Mutating an antibody against a Brucella FCD domain protein

The target is an FCD domain protein from Brucella pseudogrignonensis: MNIAKLTSDYRLPAETVLANELGVSRPVLRDALSILKSEGIIEARRGSGNFAKPEPSAQSDFSRPRNMNDLESCLRFRVVIECSAAEEAAKRRNDKDIALIAATIDAMQNGGQSAQTVAENDLDFHLAIARATKNPYYAMTLQFLRPDILFGLELGRQLRSVPTNVTSKRVKEEHLLIFEAIRLGETTQANSSMRQHLISGIERLFGRRSW

The starting antibody Fv, with each chain numbered sequentially: VH: EVQLQESGPSLVKPSQTLSLTCSVTGDSVTSHSWSWIRKFPGNKLEYMGYINEDGRTYYHPSLKSRISITRDTSKNQHYLQLSSVTTEDTATYYCANSPGRYWGEGTLVTVSA VL: DIVLTQSPATLSVTPGDSVSLSCRASQSIASFVHWYQQKSHESPRLLIKYSNTLESGIPSRFSGSGSGTDFTLSINSVETEDFGMYFCQQSVFIPQTFGGGTKLEIK

A model of the two together, with the target as the first chain:
């Protein structure tokens, strides 16, 4: 039993629908989906379309984005949970927590030496903050959402129109603001910095749509 | 523009309490975390501690029993108190934001009989 | 406490030379090192934050690199105003600590 066996029910919209919903051309979307396939985040079934791979614990609906509204709902739920997590982490963190969060930021800058994807390194930052809350349910919740979070992060990375180095610099600055607020014990600033970071991520992915 | 200025006595006798004021202009004393840092003769810098936006304080463990950092929001000032000083506390004292983009000009405090 | 060891203690150079100043941490501090310049009778001035990010208003001849335990401040083509003390600082572990400094002086 491995993660590859979680291939079943997560059908994505057809490419034309998905391209339209994301405001990108079909060739651009196809290239992005090809990369997601190579990373094991989605899979194609012959004649059946593209399927998101479920987590090993596929009993949770959180691991099943069926359309772009479900993905957006997941990402907006992250805002609620993770702003609270950042605030609580600023209250409860110790030196070990600070060092672990700092290491995740460094791994994102030096990610070419890691077996993990850029998206996985990004999620590790958020998980380290969730653990610093000393309430295990923050980290457990993010782990249940992991497939949807990784899908959204990687899709956003592949579809951005701005060069990767410019976006990486802005995202690094966002992460540093959150980290400094947590390190200094600034609870309100930790909440607001996390909110700005996650909202910016949602807008980078969905901001092209005519809604 | 944020500006910081230290003030207080330049000479303190051993066993007394050193008291310094940092006046903040260009921003609120509650908008940042504010630090005290000192430079000893011989150019050794020591981070003493800070007060955060919530008013919570964090001190160097070796100073914890002698140090107090406080603030007065109505005067837009924060303060350092260091009790039971010795000649080893002779240093130039700086206030700074945390992390340290803005620094005061520094004030030399000599501890001498 | 994290010990930051700066080397050399003194570096004598002629204006126009390019130099590198070392900061070594006693254990990993990831990339959370900051570099300051302090001239005689002045306050410390932040040059580089987070190992390699140039502070606003600092000349581009200054750059930083390193991660983990070994960090470098580089000055390409030293100018006469660059002479003075240089300190590294770590901001991950409490207490935050500074290096012992490197004096950059005219040869």
């Amino acid at each position: 039993m491995n993660i590859a066996k979680l291939t079943s029910d997560y059908r994505l919209p057809a490419e034309t629908v998905l391209a339209n919903e994301l405001g990108v051309s079909r060739p651009v979307l196809r290239d992005a989906l090809s990369i997601l396939k190579s990373e094991g985040i989605i899979e194609a079934r012959r004649g059946s379309g593209n399927f998101a791979k479920p987590e090993p614990s596929a009993q949770s609906d959180f691991s099943r984005p069926r359309n772009m509204n479900d993905l957006e709902s997941c990402l907006r739920f992250r805002v609620v949970i993770e702003c609270s997590a950042a605030e609580e982490a600023a209250k409860r963190r110790n030196d070990k927590d600070i060092a672990l969060i700092a290491a995740t930021i460094d791994a994102m800058q030096n990610g070419g030496q890691s077996a993990q994807t850029v998206a996985e390194n990004d999620l590790d930052f958020h998980l380290a903050i969730a653990r610093a809350t000393k309430n295990p349910y923050y980290a457990m919740t993010l782990q249940f959402l992991r497939p949807d979070i990784l899908f959204g992060l990687e899709l956003g990375r592949q579809l951005r129109s701005v060069p990767t180095n410019v976006t990486s610099k802005r995202v690094k600055e966002e992460h540093l603001l959150i980290f400094e607020a947590i390190r200094l014990g600034e609870t309100t600033q930790a909440n607001s910095s996390m909110r700005q970071h996650l909202i910016s991520g949602i807008e980078r992915l969905f901001g092209r749509r005519s809604w | 523009e944020v500006q910081l200025q230290e003030s207080g006595p330049s000479l303190v006798k051993p066993s007394q309490t050193l008291s310094l004021t940092c006046s903040v202009t260009g921003d609120s004393v509650t908008s940042h975390s504010w630090s005290w840092i000192r430079k000893f003769p011989g150019n050794k810098l020591e981070y003493m501690g800070y007060i955060n936006e919530d008013g919570r304080t964090y001190y160097h463990p070796s100073l914890k029993s002698r140090i107090s950092i406080t603030r007065d929001t109505s005067k837009n000032q924060h303060y350092l108190q260091l009790s039971s000083v010795t000649t080893e506390d002779t240093a130039t004292y700086y206030c700074a934001n945390s992390p340290g983009r803005y620094w005061g000009e520094g004030t030399l405090v000599t501890v001498s009989a | 406490d994290i010990v930051l060891t700066q080397s050399p203690a003194t570096l004598s150079v002629t204006p126009g030379d390019s130099v590198s100043l070392s900061c070594r941490a006693s254990q990993s501090i990831a990339s959370f090192v900051h570099w300051y310049q302090q001239k005689s009778h002045e306050s410390p001035r932040l040059l580089i934050k987070y190992s390699n990010t140039l502070e606003s208003g600092i000349p581009s001849r200054f750059s930083g690199s390193g991660s983990g335990t070994d960090f470098t401040l580089s000055i390409n083509s030293v100018e006469t105003e660059d002479f003075g003390m240089y300190f590294c600082q770590q901001s991950v572990f409490i207490p935050q600590t500074f290096g012992g400094g490197t004096k950059l002086e005219i040869k």

Every structure and binding outcome here is a computational prediction, and none has been measured.

1. How does binding shift, if at all, with tyrosine in place of heavy-chain Ser33? It is predicted to shift sharply downward. The serine packs against target Leu184 and hydrogen-bonds to target Glu186 through both backbone and side chain. With tyrosine, no reliable bound arrangement emerges, probably because the ring cannot fit in such close quarters. The starting design remains the running best.

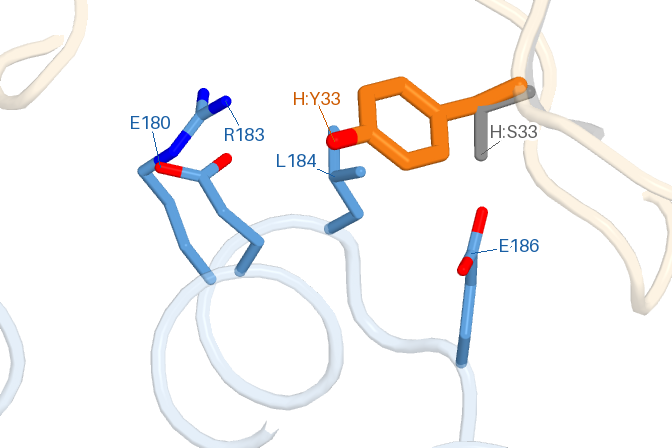
Tyrosine (orange) in place of heavy-chain Ser33 (gray), overlaid on the earlier pose, with target Glu180, Arg183, Leu184 and Glu186 in blue. These views use one predicted model apiece and draw its polar contacts as dashes; the description keeps to bonds found in a majority of the models.

2. Does the antibody hold on any differently with asparagine in place of heavy-chain Ser33, tryptophan in place of heavy-chain Tyr58, lysine in place of light-chain Ser31 and methionine in place of light-chain Val92? Yes, it is predicted to lose much of its hold. Ser33 and Ser31 hydrogen-bond to target Glu186 and Asp106 respectively, Val92 rests on target Ala99, and Tyr58 only grazes the surface. Every replacement is larger, so crowding may explain why the variant has no convincing placement. None is kept.

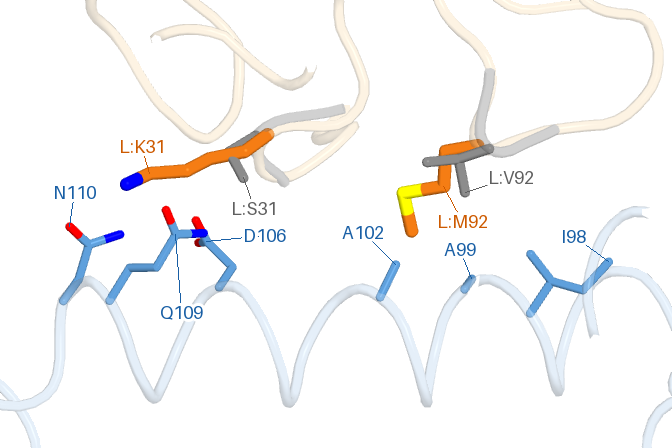
Methionine in place of light-chain Val92 and lysine in place of light-chain Ser31, overlaid on the earlier pose near target Ala99 and Asp106.

3. What is the binding outcome of serine in place of heavy-chain Arg56? A large predicted reduction. The arginine hydrogen-bonds to the backbone of target Ala90 and Gly185, linking two stretches far apart in sequence. Serine is presumably too short to span them, and the complex can no longer be modelled with confidence. The arginine stays.

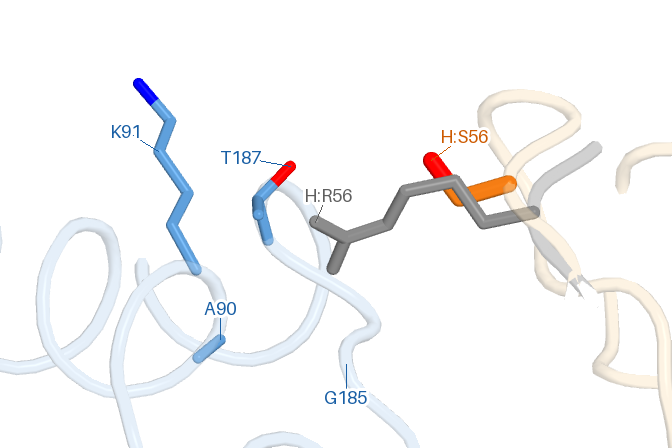
Serine in place of heavy-chain Arg56, with target Ala90, Lys91, Gly185 and Thr187.

4. Stronger, weaker or unchanged: where do we sort aspartate in place of heavy-chain Tyr58, together with lysine, glutamate and phenylalanine in place of light-chain Tyr50, Ser91 and Val92? Much weaker, by prediction. Light-chain Tyr50 lies against target Leu176 and hydrogen-bonds to target Glu180, while the Ser91 backbone bonds to target Arg183. Three new charges and a bulky ring over target Ala99 could each be disruptive, but without a dependable structure the cause stays open. The set is dropped.

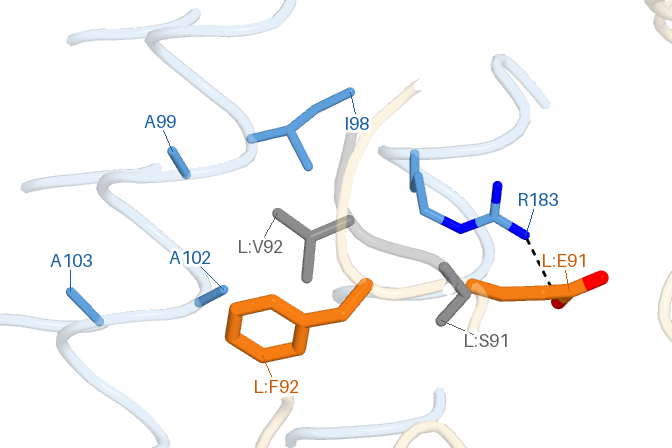
Phenylalanine and glutamate in place of light-chain Val92 and Ser91, with target Ile98, Ala99 and Arg183.

5. Which way does binding move with tyrosine in place of light-chain Phe32 and lysine in place of light-chain Tyr50? Far downward in the prediction, leaving the running best as it is. Phe32 sits in a hydrophobic patch formed by target Ala102, Ile105, Leu176 and Phe179, and Tyr50 helps cover the same leucine. The variant finds no clear docking position. Both mutations add polarity around a greasy surface, which may be the trouble.

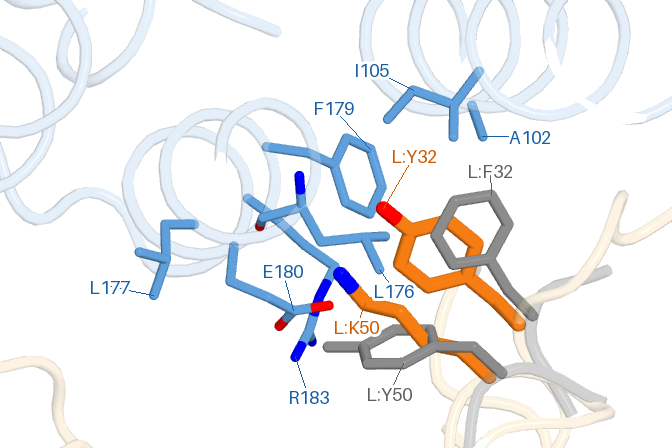
Tyrosine and lysine in place of light-chain Phe32 and Tyr50, overlaid on the earlier pose near target Leu176, Phe179 and Glu180.

6. If we put tyrosine in place of light-chain Ala30 and glutamine in place of light-chain Phe93, does the grip change? Yes, the antibody is predicted to hold on better. Ala30 touches only target Asp106, whereas the tyrosine spreads along the target helix over Ala102, Ala103 and Asp106. Gln93 gives up the phenylalanine's contact with target Ala99. The added coverage plausibly outweighs that loss, though neither mutation is tested alone. Both enter the running best.

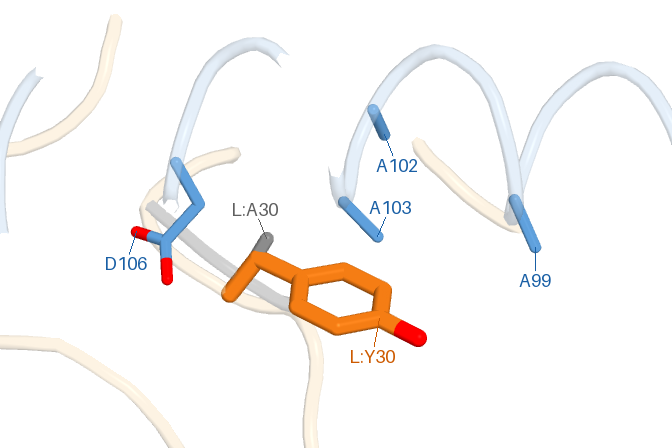
Tyrosine in place of light-chain Ala30, with target Ala99, Ala102, Ala103 and Asp106.

7. What comes of arginine in place of heavy-chain Pro99? A large improvement in predicted binding. The proline, in CDR-H3, makes no lasting contact with the target. Arginine packs against target Leu184 and forms a salt bridge with target Glu186, so its hydrocarbon stem and charged tip both appear to find suitable partners. The design gains despite losing a hydrogen bond between light-chain Ser67 and target Asp106, and the mutation is carried forward.

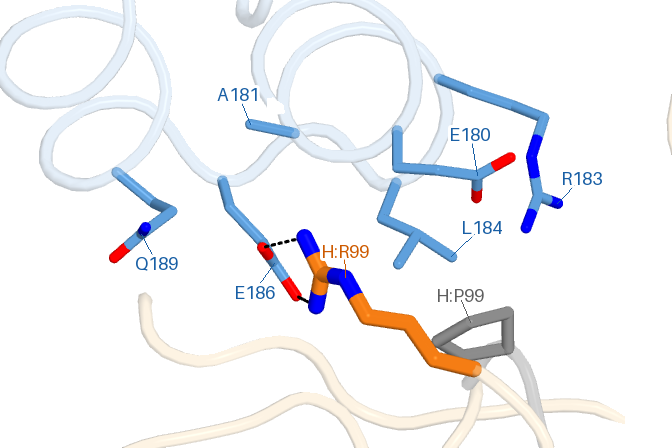
Arginine in place of heavy-chain Pro99, with target Glu180, Leu184 and Glu186.

8. Is the binder stronger, weaker or unchanged with alanine, methionine, valine and leucine in place of light-chain Ser51, Glu55, Ser91 and Val92? Essentially unchanged, as computed. Positions 51 and 55 have no steady contact before or after. Val91 keeps the bond to target Arg183, which runs through the antibody's backbone, while Leu92 only brushes target Ala99 where valine packed against it. New contacts elsewhere, including light-chain Ile94 on target Arg183, may compensate. These mutations are left behind.

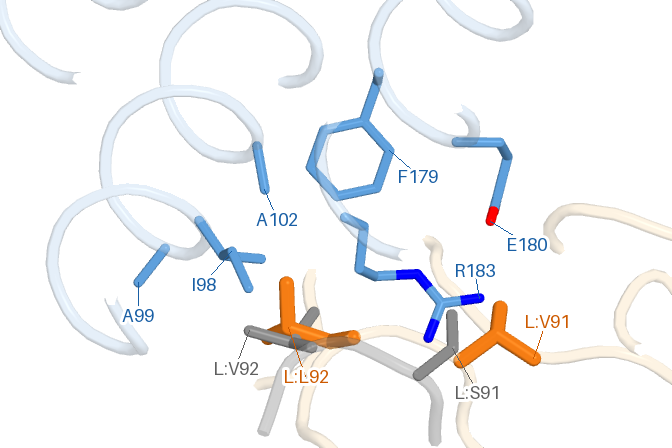
Leucine and valine in place of light-chain Val92 and Ser91, with target Ala99, Phe179 and Arg183.

9. How does binding shift with lysine, glycine and aspartate in place of heavy-chain Tyr50, Asp54 and Arg99, plus asparagine in place of light-chain Ser31? Predicted binding falls steeply. In order, the original residues engage target Leu184, Thr187, Glu186 and Asp106, and the variant yields no trustworthy complex. Aspartate at 99 would face target Glu186 with a like charge, a likely penalty, although any of the four could contribute. The running best stands.

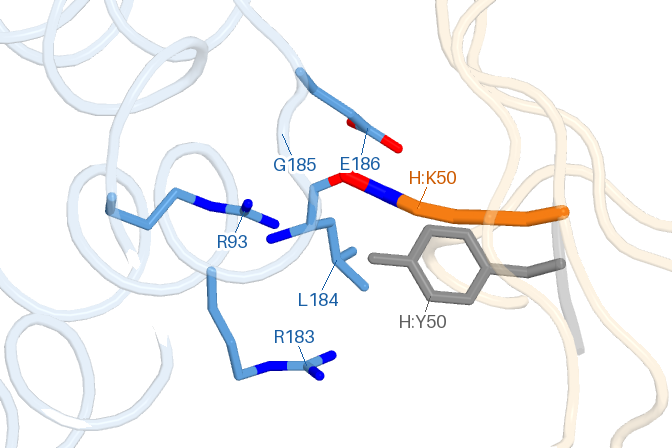
Lysine in place of heavy-chain Tyr50, with target Arg93, Arg183, Leu184 and Gly185.

10. Does the hold differ with alanine in place of heavy-chain Ser98 and leucine in place of light-chain Val33? Not really; it is predicted to be about the same. Alanine packs against target Leu184 as serine does, which suggests the hydroxyl is dispensable. Light-chain position 33 has no persistent target contact with either side chain. Neither mutation is adopted.

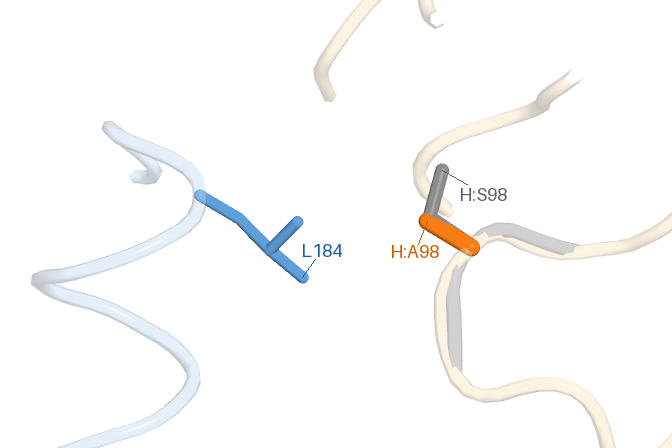
Alanine in place of heavy-chain Ser98, with target Leu184.

11. What is the outcome of glutamine in place of light-chain Tyr50 and serine in place of light-chain Ile94? No meaningful shift in predicted binding. Glutamine still touches target Leu176 but lets go of target Glu180. Serine hydrogen-bonds to target Asp95, which isoleucine hardly reaches, while light-chain Ser91 and Val92 lose their contacts with target Arg183 and Ala99. Gains and losses seem to cancel, and the running best is unchanged.

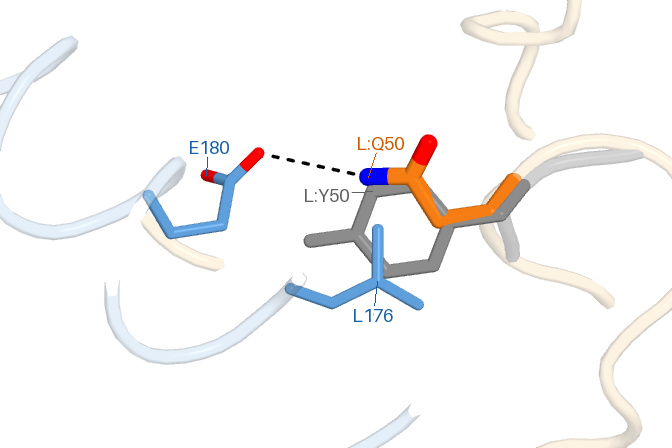
Glutamine in place of light-chain Tyr50, with target Leu176 and Glu180.

12. Which bin fits lysine in place of heavy-chain Arg99 with tyrosine in place of light-chain Phe32: stronger, weaker or no change? Weaker, according to the prediction. Lysine still packs against target Leu184 but, despite its charge, lacks the salt bridge to target Glu186. Tyrosine gains a hydrogen bond to the backbone of target Ala102 while losing target Ile105 and Leu176, and light-chain Tyr30 and Val92 also shed some packing. Either mutation could be responsible, and both are discarded.

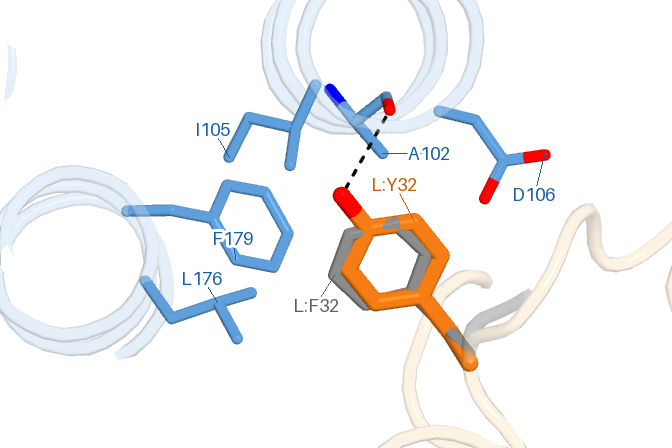
Tyrosine in place of light-chain Phe32, with target Ala102, Ile105, Leu176 and Phe179.

13. Does binding move with asparagine, leucine, valine and glutamine in place of heavy-chain His32, Asn52, Asp54 and Arg99? It is predicted to move downward. His32 barely reaches the target, but Asn52 bonds to the backbone of target Leu184 and Gly185, Asp54 to target Thr187, and Arg99 to target Glu186. The variant docks differently, with Asn32, Leu52 and Gln99 against target Lys96, Ala103 and Ala99. Those lost polar links probably help set the antibody's orientation. The running best retains them.

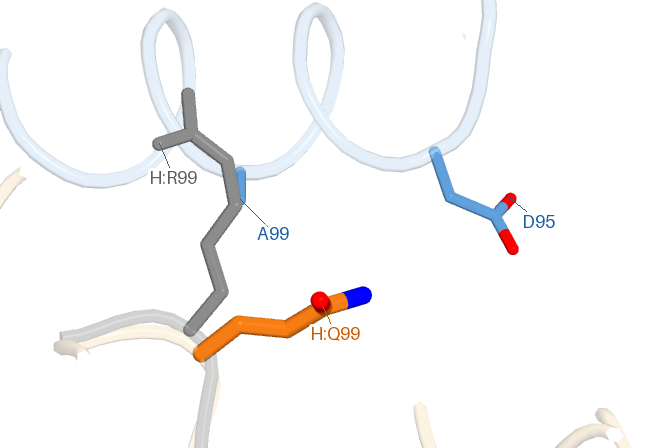
Glutamine in place of heavy-chain Arg99, with the earlier binder overlaid on the variant's pose near target Asp95 and Ala99.

14. With lysine in place of heavy-chain Ser33, does the antibody hold the target any differently? Yes, its predicted hold is far poorer. A positive charge might seem a good match for target Glu186, but serine already hydrogen-bonds to it, and the lysine variant settles into no reliable position. Together with round 1, this suggests that the site has little room, whatever the charge. Serine stays.

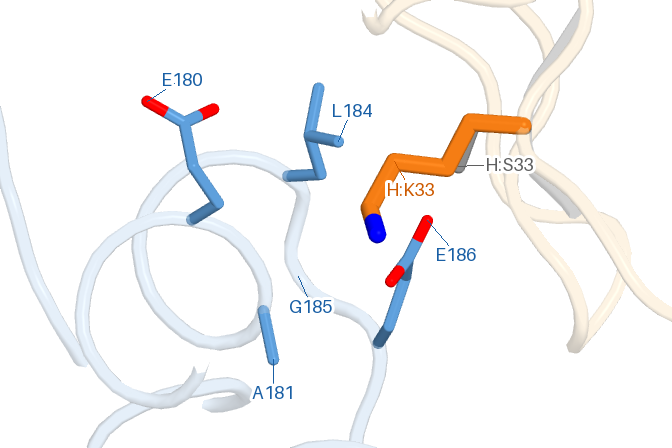
Lysine in place of heavy-chain Ser33, overlaid on the earlier pose near target Glu180, Leu184 and Glu186.

15. What results from tyrosine, glutamine and tyrosine in place of heavy-chain Ser33, Tyr58 and Ser98, plus arginine in place of light-chain Ser31? A large reduction in computed binding, so nothing is kept. The three serines contact target Glu186, Leu184 and Asp106, and Tyr58 now leans on target Arg93. No credible complex forms with the replacements. Tyrosine at 33 is damaging alone in round 1 and could be enough here, so we learn little about the other three.

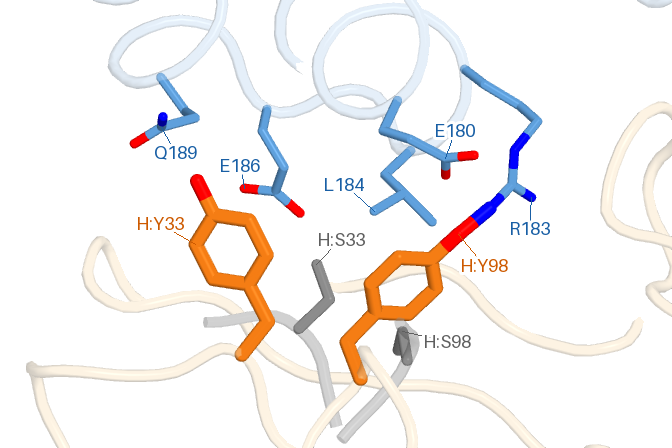
Tyrosines in place of heavy-chain Ser33 and Ser98, with target Glu180, Leu184 and Glu186.

16. Stronger, weaker or the same: how do we class threonine in place of heavy-chain Glu53, with methionine, valine and threonine in place of light-chain Phe32, Ser91 and Gln96? A stronger binder, as predicted. Thr53 keeps the packing against target Glu186 and removes a negative charge beside it. Met32 covers the same hydrophobic patch as phenylalanine, Val91 adds packing to its backbone bond with target Arg183, and Thr96 loses a faint contact with that arginine. Elsewhere, heavy-chain Arg99 reaches target Glu180, and light-chain Tyr50 shifts its packing from that glutamate to target Phe179. Relief of repulsion and closer packing are plausible causes, but no single mutation can be credited, and Val91 also appears in the neutral round 8. All four are kept.

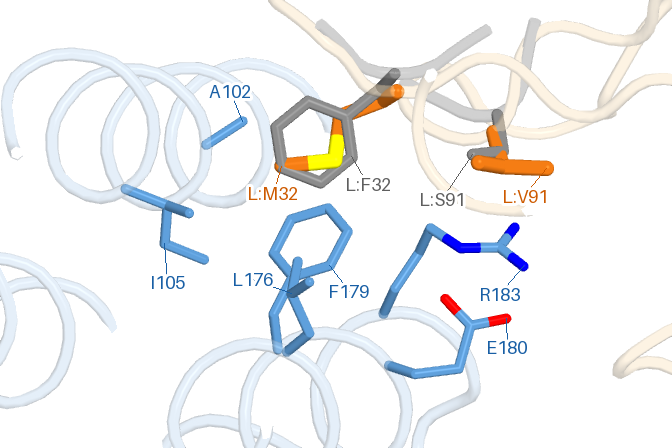
Methionine and valine in place of light-chain Phe32 and Ser91, with target Ile105, Leu176, Phe179 and Arg183.

The overall best combines rounds 6, 7 and 16 and is predicted to bind far better than the start. It carries heavy-chain Thr53 and Arg99, and light-chain Tyr30, Met32, Val91, Gln93 and Thr96.

Its sequence: VH: EVQLQESGPSLVKPSQTLSLTCSVTGDSVTSHSWSWIRKFPGNKLEYMGYINTDGRTYYHPSLKSRISITRDTSKNQHYLQLSSVTTEDTATYYCANSRGRYWGEGTLVTVSA VL: DIVLTQSPATLSVTPGDSVSLSCRASQSIYSMVHWYQQKSHESPRLLIKYSNTLESGIPSRFSGSGSGTDFTLSINSVETEDFGMYFCQQVVQIPTTFGGGTKLEIK

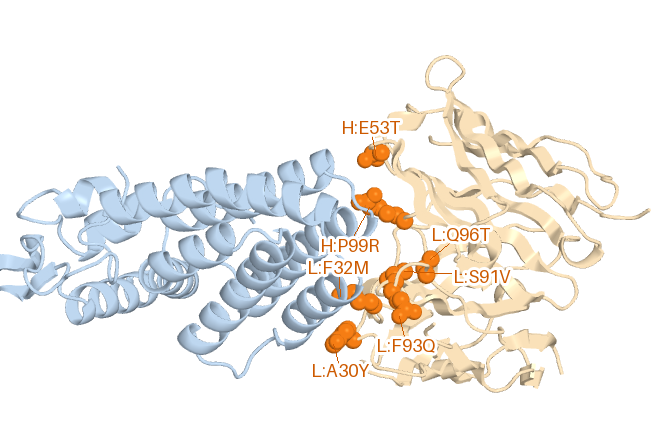
The whole final complex, with the target in pale blue, the antibody in pale orange and the mutated side chains as orange spheres.

So what does this target want? Along target Leu184 to Thr187, the predictions favor a close-fitting, largely polar set of heavy-chain residues. Single mutations give the clearest evidence: arginine at 99 to pair with target Glu186, a small serine at 33 to hydrogen-bond to it, and a long arginine at 56 to reach the nearby target backbone. Heavy-chain Tyr50, Asn52 and Asp54 supply further hydrogen bonds. Grouped mutations suggest a neutral residue at heavy-chain 53 and a small one at 98.

On the target's helices, the predictions favor light-chain packing, though this evidence all comes from combinations. The best design has a broad ring at 30 over target Ala102 and Ala103, serine at 31 bonded to target Asp106, and a nonpolar side chain at 32 against target Ile105, Leu176 and Phe179. Valines at 91 and 92 add compact contacts, and light-chain position 50 appears to accept tyrosine or glutamine.

The predictions argue against enlarging heavy-chain Ser33, shortening heavy-chain Arg56 or giving up heavy-chain Arg99. With less certainty, they also disfavor larger residues at light-chain 31, tyrosine at light-chain 32 and lysine at light-chain 50. An opposite charge near one of this target's acidic residues seems to help only where the side chain also fits.